# Mutating a minibinder against a Planctomycetaceae STAS domain

The target is a STAS domain-containing protein from Planctomycetaceae, possibly one domain of it: MYSCNKQGAISIIEGTDALALDYLEEIGGLFDECLNSGQPKIVFSFKNTPLVDSAGLEWLLDALEKCLISGGNLKLAAPNPLCEDILRITGFLSRFEVYPDTLSAVGSYTR

The starting design is a 94-residue minibinder: SEEEEIEELEEYLKRLKQILKLFKESKEKTKEAIEEVKEEIEELEEEEDDDEDEEELEKKKEKLAKLKYNAHLSTDFIKQVEKEIEKVEEKLKQ

This is the structural model for those sequences.
């Protein structure tokens, strides 16, 4: 189950289910609601996300592209050790800003 | 210590094999979705109505193209994990 919460202009997507094929429709719907005509400032928090599969990784790439086209960004936060291994091995640490906790990722938008 | 390093590598290898299984399962699910969408497209084309379904057909063709691209990326992710497994296995032989 996923939700989107706001901190000022920043949207935080987080949930307790895997970032995986079966959940991408739900996550995608929340993401689309978080997008706006301005410069989207979005954080995907892995805080309670147990794993990410290859479909989830691809969704992240598509979501990042949508944010960048609109002049915004998508930042990642709080991956557990398994998710961090996945992100590192697949080269995602060089494509995304990744933060150890959600607050740090949110703070990065206010610099 | 060398014993602690070996245990850490063995645990990492176990996680890598778990990741590989996860990615292969995800790729198989994507392949199944591709076949389902192909069947849906084929059914729409067989209806032979010069009708309003042209927009739906285009949406399904776009979905199919996206799924095929997703399957290609999954293959790349699997290769990256397989390379990492080979590196760890080589270190454990030392």
């Amino acid at each position: 189950m996923y939700s989107c919460n706001k901190q000022g202009a920043i949207s935080i997507i987080e949930g307790t289910d895997a970032l995986a094929l079966d959940y991408l429709e739900e996550i995608g719907g929340l993401f689309d609601e978080c997008l706006n005509s301005g410069q989207p400032k979005i954080v995907f928090s892995f805080k309670n996300t147990p794993l990410v599969d290859s479909a989830g990784l691809e969704w992240l790439l598509d979501a990042l592209e949508k944010c960048l086209i609109s002049g915004g960004n998508l930042k990642l936060a709080a991956p557990n050790p398994l998710c961090e291994d996945i992100l590192r091995i697949t080269g995602f640490l060089s494509r995304f800003e990744v933060y150890p906790d959600t607050l740090s990722a949110v703070g990065s938008y206010t610099r | 210590s060398e014993e602690e390093e070996i245990e850490e590598l063995e645990e990492y290898l176990k996680r890598l094999k778990q990741i590989l299984k996860l990615f292969k399962e995800s790729k198989e699910k994507t392949k199944e979705a591709i076949e389902e969408v192909k069947e849906e497209i084929e059914e729409l084309e067989e209806e032979e109505d010069d009708d309003e379904d042209e927009e739906e057909l285009e949406k399904k063709k776009e979905k199919l193209a996206k799924l095929k691209y997703n399957a290609h990326l999954s293959t790349d992710f699997i290769k990256q994990v397989e390379k990492e497994i080979e590196k760890v296995e080589e270190k454990l032989k030392q």

All structures and outcomes here are computed rather than measured, so every effect on binding is a prediction.

Two binder helices form the interface. On helix 1, L16, I19 and F23 meet a hydrophobic surface comprising target L57, L82, I86 and I89, while R15 and K29 form salt bridges with target D85 and D22. On helix 2, N70 and L73 lie against target E58, and F77 covers target S54, L57, T90 and F92.

Each step mutates the parent sequence, the best design so far. Residues belong to the binder unless marked as the target's.

## 1. K29→E and E84→K

The pair is inferior by the score and is dropped. On helix 1, K29 touches target L21 and pairs with target D22, whereas E29 puts a negative charge near target D53. On helix 2, K84 keeps the contact with target I89. Trading attraction for repulsion at position 29 is the likelier cost.

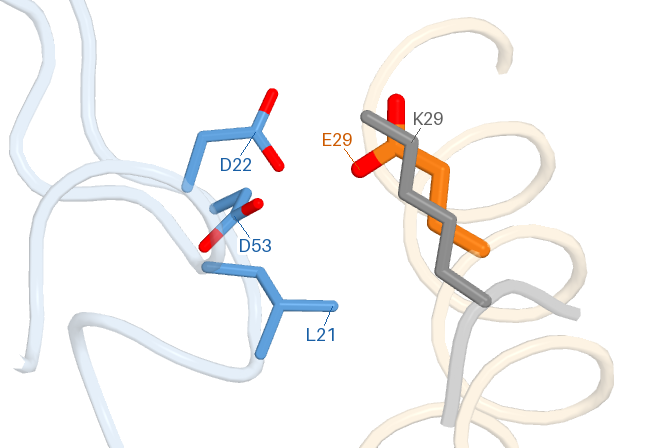
K29→E near target L21, D22 and D53, with the old side chain gray, the new one orange and target residues blue. In every panel, a dashed line is a polar contact in that particular model; the description keeps to bonds found in a majority of the models.

## 2. Q18→W and F23→Y

By the score, this variant is far inferior. W18 rests on target L82, which Q18 only grazes. Y23 keeps the phenylalanine's contacts and adds a hydrogen bond to the backbone of target V52. These apparent gains on helix 1 do not explain the decline.

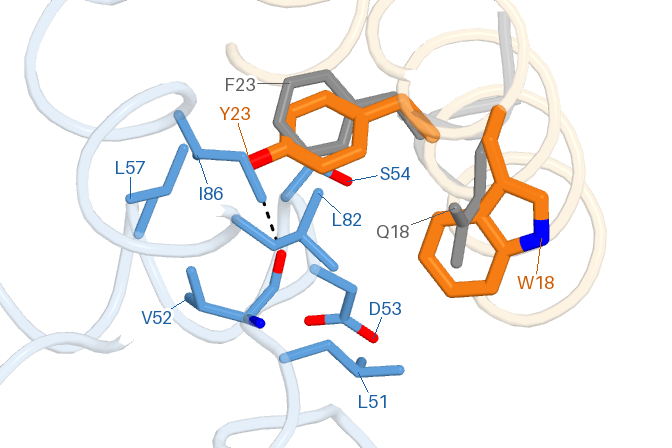
F23→Y and Q18→W with target V52, D53, L57, L82 and I86.

## 3. I19→Q and F23→H

The result is inferior to the parent sequence. Q19 retains target L82 and I86 and hydrogen-bonds to the former's backbone. H23 keeps target D53 and I86 but loses target S54 and L57. Polar groups may be a poor exchange on this largely hydrophobic patch.

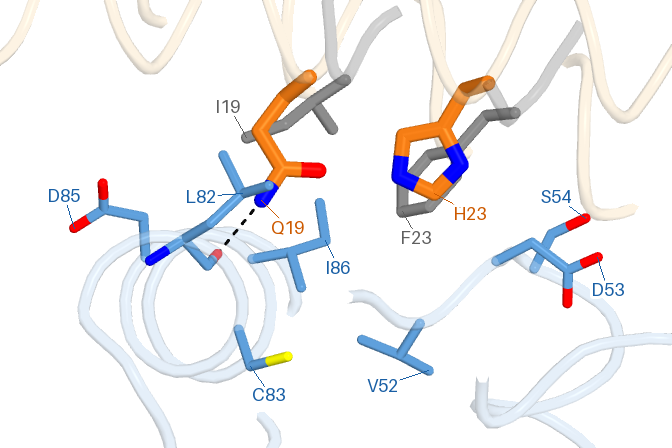
F23→H and I19→Q with target D53, S54, L82 and I86.

## 4. F23→N and S26→Y

This combination scores as inferior. The small N23 only skims the surface that F23 covers. Y26 replaces serine's hydrogen bonds to target D53 and S54 with packing against target A20, L51 and D53. F77 also leaves target S54 and L57, suggesting a looser center.

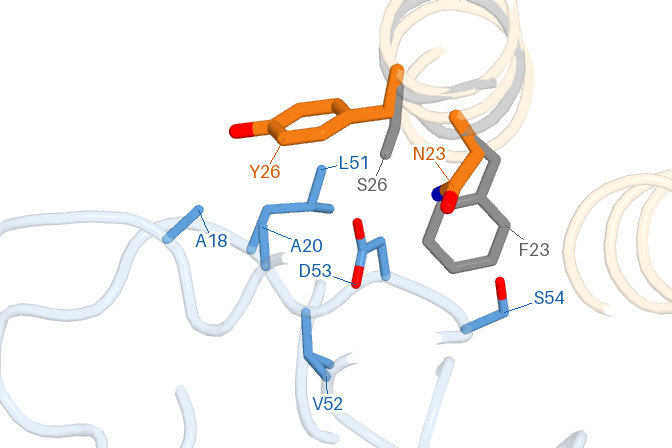
F23→N and S26→Y near target A20, L51, D53 and S54, with the old binder laid onto the new pose.

## 5. S26→A and Y69→R

The score is essentially unchanged, and the parent sequence stays. A26 still touches target D53 but loses serine's hydrogen bonds. On helix 2, Y69 hardly reaches target E58, while R69 forms salt bridges with target E58 and D62. The effects may cancel, or both may be small.

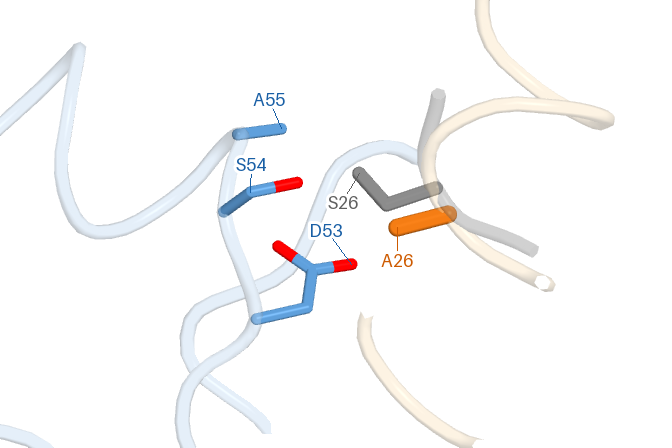
S26→A beside target D53, S54 and A55.

## 6. Q18→I and L73→M

This design is superior by the score and becomes the parent sequence. I18 turns a marginal contact with target L82 into hydrophobic packing. On helix 2, M73 lies against target E58 just as leucine does. Position 18 offers the clearer explanation, though neither mutation is tested alone.

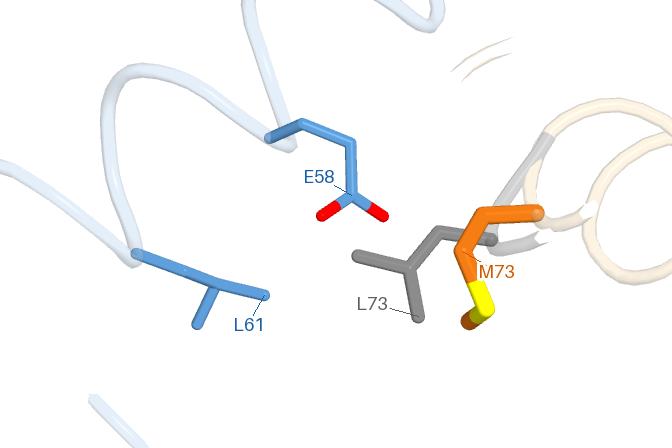
L73→M beside target E58 and L61.

## 7. S26→H and M73→Y

Against the new parent sequence, the pair is inferior. H26 spreads over target L21, D53, S54 and A55 but gives up the hydrogen bond to target D53. Y73 keeps the contact with target E58. The added bulk may disturb neighbors, since K29 loses its salt bridge and N70 its packing against target E58.

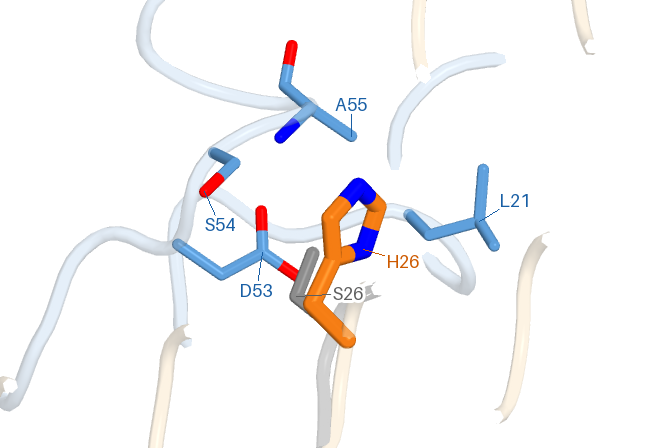
S26→H among target L21, D53, S54 and A55.

## 8. F23→L and F77→K

The variant scores about level and is not kept. F23, now against target D53, I86 and T90, gives way to a leucine that merely brushes target S54. K77 preserves the ring's contacts while adding a hydrogen bond to target S54 and a salt bridge with target E58. Those additions may offset the lost packing.

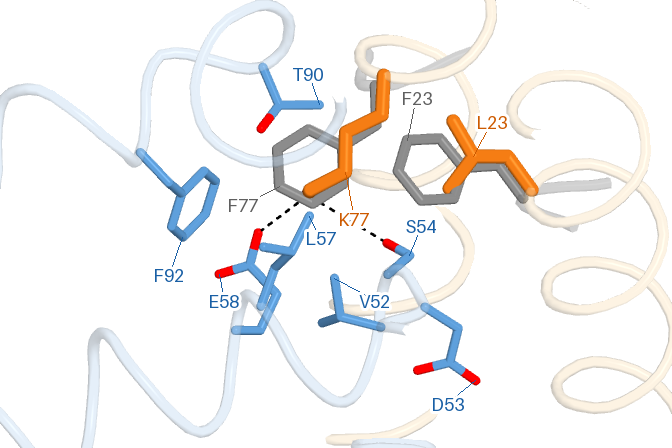
F77→K and F23→L with target S54, L57, E58, T90 and F92.

## 9. I18→P and F23→Y

These mutations prove inferior by the score. P18 loses the contact with target L82, and proline tends to disrupt a helix. Y23 hydrogen-bonds to the backbone of target V52 but leaves target I86 and T90. Either change could be responsible.

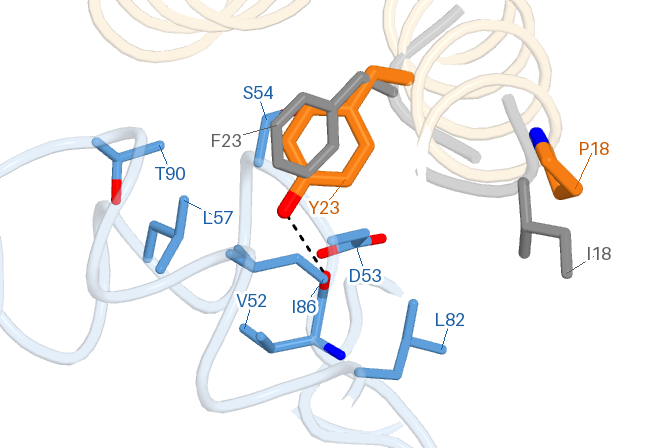
F23→Y and I18→P with target V52, L82, I86 and T90.

## 10. Y69→N and N70→V

The outcome is far superior by the score, and both mutations carry forward. N69 largely withdraws from target E58, which Y69 touches in the parent sequence. Where N70 meets only target E58, V70 also reaches target S54 and A55. This compact nonpolar fit plausibly helps, although the mutations are not separated.

The gain comes even though L16 and E84 leave target I89, S26 loses its hydrogen bond to target D53, and binder K66 approaches the like-charged target K66.

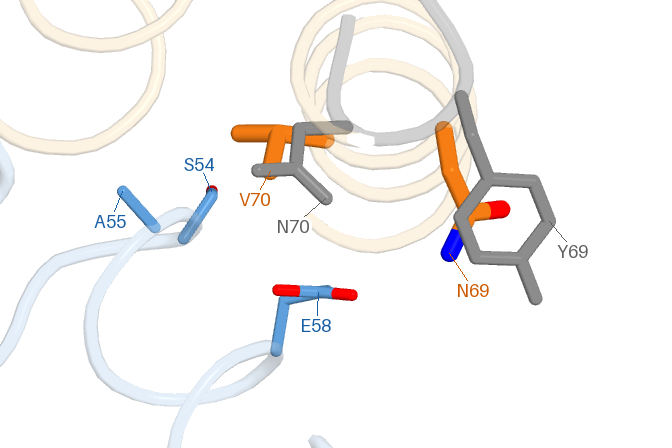
N70→V and Y69→N beside target S54, A55 and E58.

## 11. I19→W and F23→Y

This step is far inferior to the updated parent sequence. I19 sits against target L82, D85 and I86, while W19 extends to target L51, V52 and C83. Y23 exchanges target L57 and T90 for target V52 and I86. I18 loses target L82 and L22 loses target D53, so the larger rings may crowd helix 1.

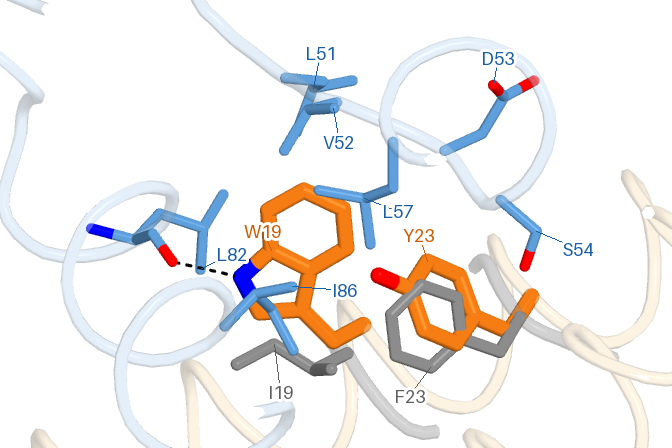
F23→Y and I19→W with target L51, V52, L57, L82 and I86.

## 12. I18→F and F23→R

The score marks this pair as far inferior. The parent sequence has I18 on target L82 and F23 on target D53, L57 and T90, but the variant cannot be placed reliably, so its contacts are unknown. Burying a charge at position 23 is one possible cost.

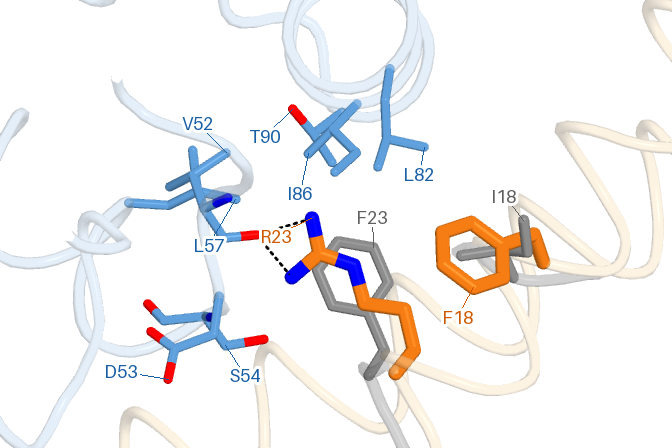
F23→R and I18→F with target D53, L57, L82 and T90.

## 13. F23→Y and K66→A

Together these are far inferior by the score. Y23 gains the backbone hydrogen bond to target V52 and loses target T90. On helix 2, A66 removes both the salt bridge with target D62 and the proximity to target K66. The lost bridge may matter, but every Y23 variant declines, which suggests the hydroxyl is poorly accommodated.

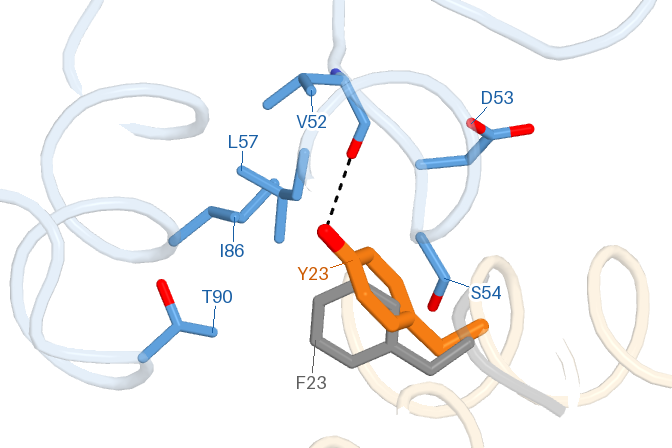
F23→Y among target V52, D53, S54, L57, I86 and T90.

## 14. I18→E and F77→Y

The score barely moves, so the parent sequence stands. E18 gives up most of isoleucine's contact with target L82. Y77 keeps target S54, L57 and T90, reaches target F92 and hydrogen-bonds to target E58. A gain on helix 2 may balance a loss on helix 1.

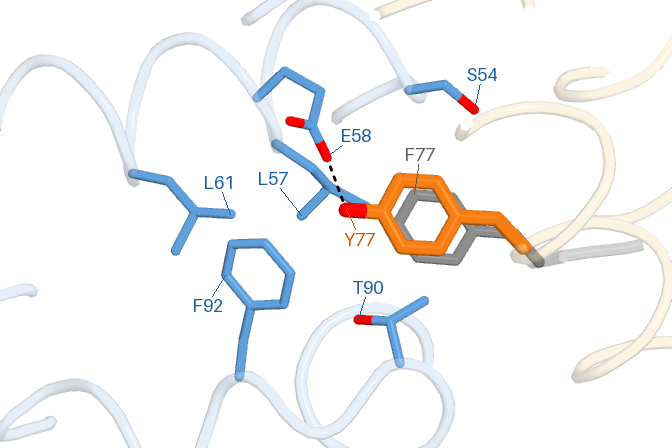
F77→Y with target S54, L57, E58, T90 and F92.

## 15. L22→Y and M73→H

Neither superior nor inferior by the score, this variant is set aside. On helix 1, Y22 meets target L51 and D53 as leucine does. H73 stays against target E58 and adds a hydrogen bond to it. F23 loses target L57 and T90, perhaps cancelling any benefit.

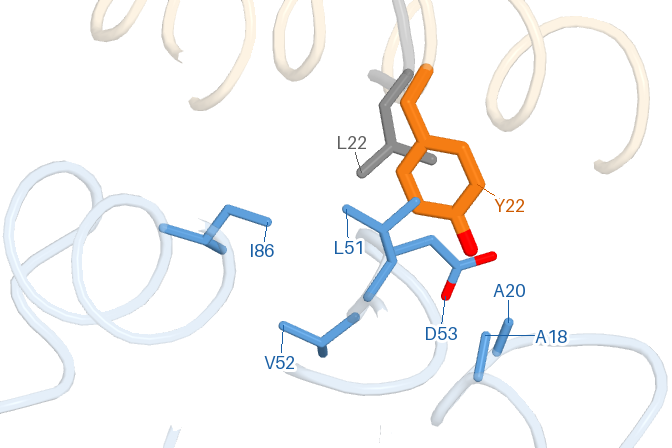
L22→Y near target L51, V52 and D53.

## 16. F23→L and S26→D

The pair scores as inferior and is discarded. L23 loses the packing against target D53, L57 and T90. Like serine, D26 touches target D53, but it brings a matching negative charge. Because L23 is tolerated alongside K77 in step 8, the decline may reflect repulsion, uncompensated loss of packing, or both.

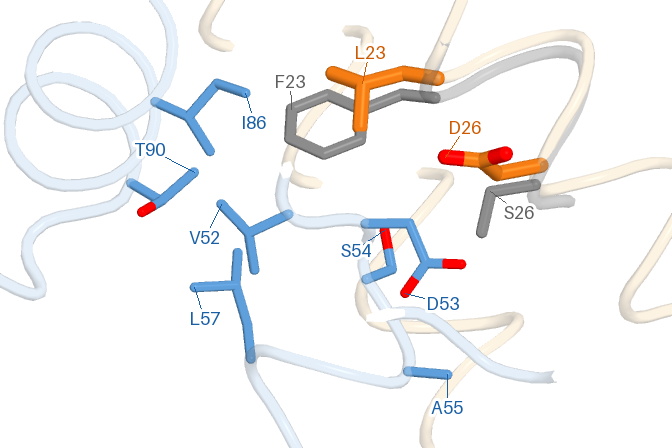
F23→L and S26→D with target D53, S54, L57 and T90.

## The resulting design

The best design comes from step 10 and carries Q18→I, Y69→N, N70→V and L73→M. It is far superior to the start by the score, and its interface is predicted with confidence.

Final sequence: SEEEEIEELEEYLKRLKIILKLFKESKEKTKEAIEEVKEEIEELEEEEDDDEDEEELEKKKEKLAKLKNVAHMSTDFIKQVEKEIEKVEEKLKQ

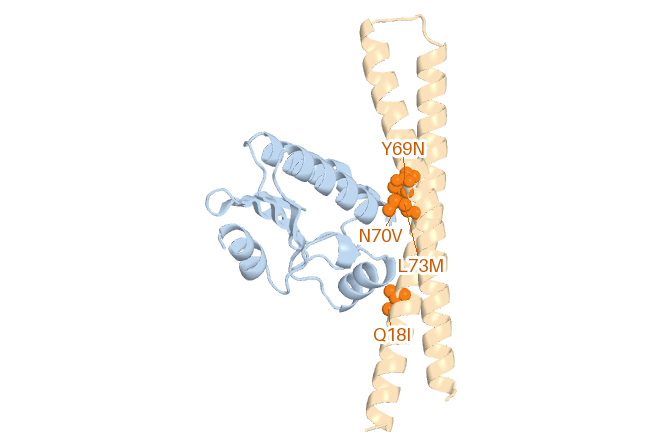
The final complex, with the target pale blue, the binder pale orange and side chains that differ from the start as orange spheres.

## What this target wants

The predictions favor a hydrophobic center with complementary charges at its edges, although paired mutations leave individual contributions uncertain. On helix 1, this means I18 and I19 against target L82, L22 against target L51, and phenylalanine at 23 beside target L57 and T90. Position 26 is best kept small and uncharged next to target D53.

On helix 2, they favor compact, nonpolar V70 against target S54, A55 and E58, accompanied by N69 and M73, with S74 hydrogen-bonding to target S54. Position 77 appears to need a side chain large enough to span target S54, L57 and T90: phenylalanine serves, and tyrosine and lysine are tolerated in the pairs tried. At the edges, Y12 hydrogen-bonds to target R88, while R15, K29 and K66 pair with target D85, D22 and D62.

The predictions disfavor designs with acids near target D53, bulky rings at 26, tryptophan or glutamine at 19, proline at 18, or tyrosine and other polar side chains at 23. Extra hydrogen bonds alone do not reliably improve predicted binding.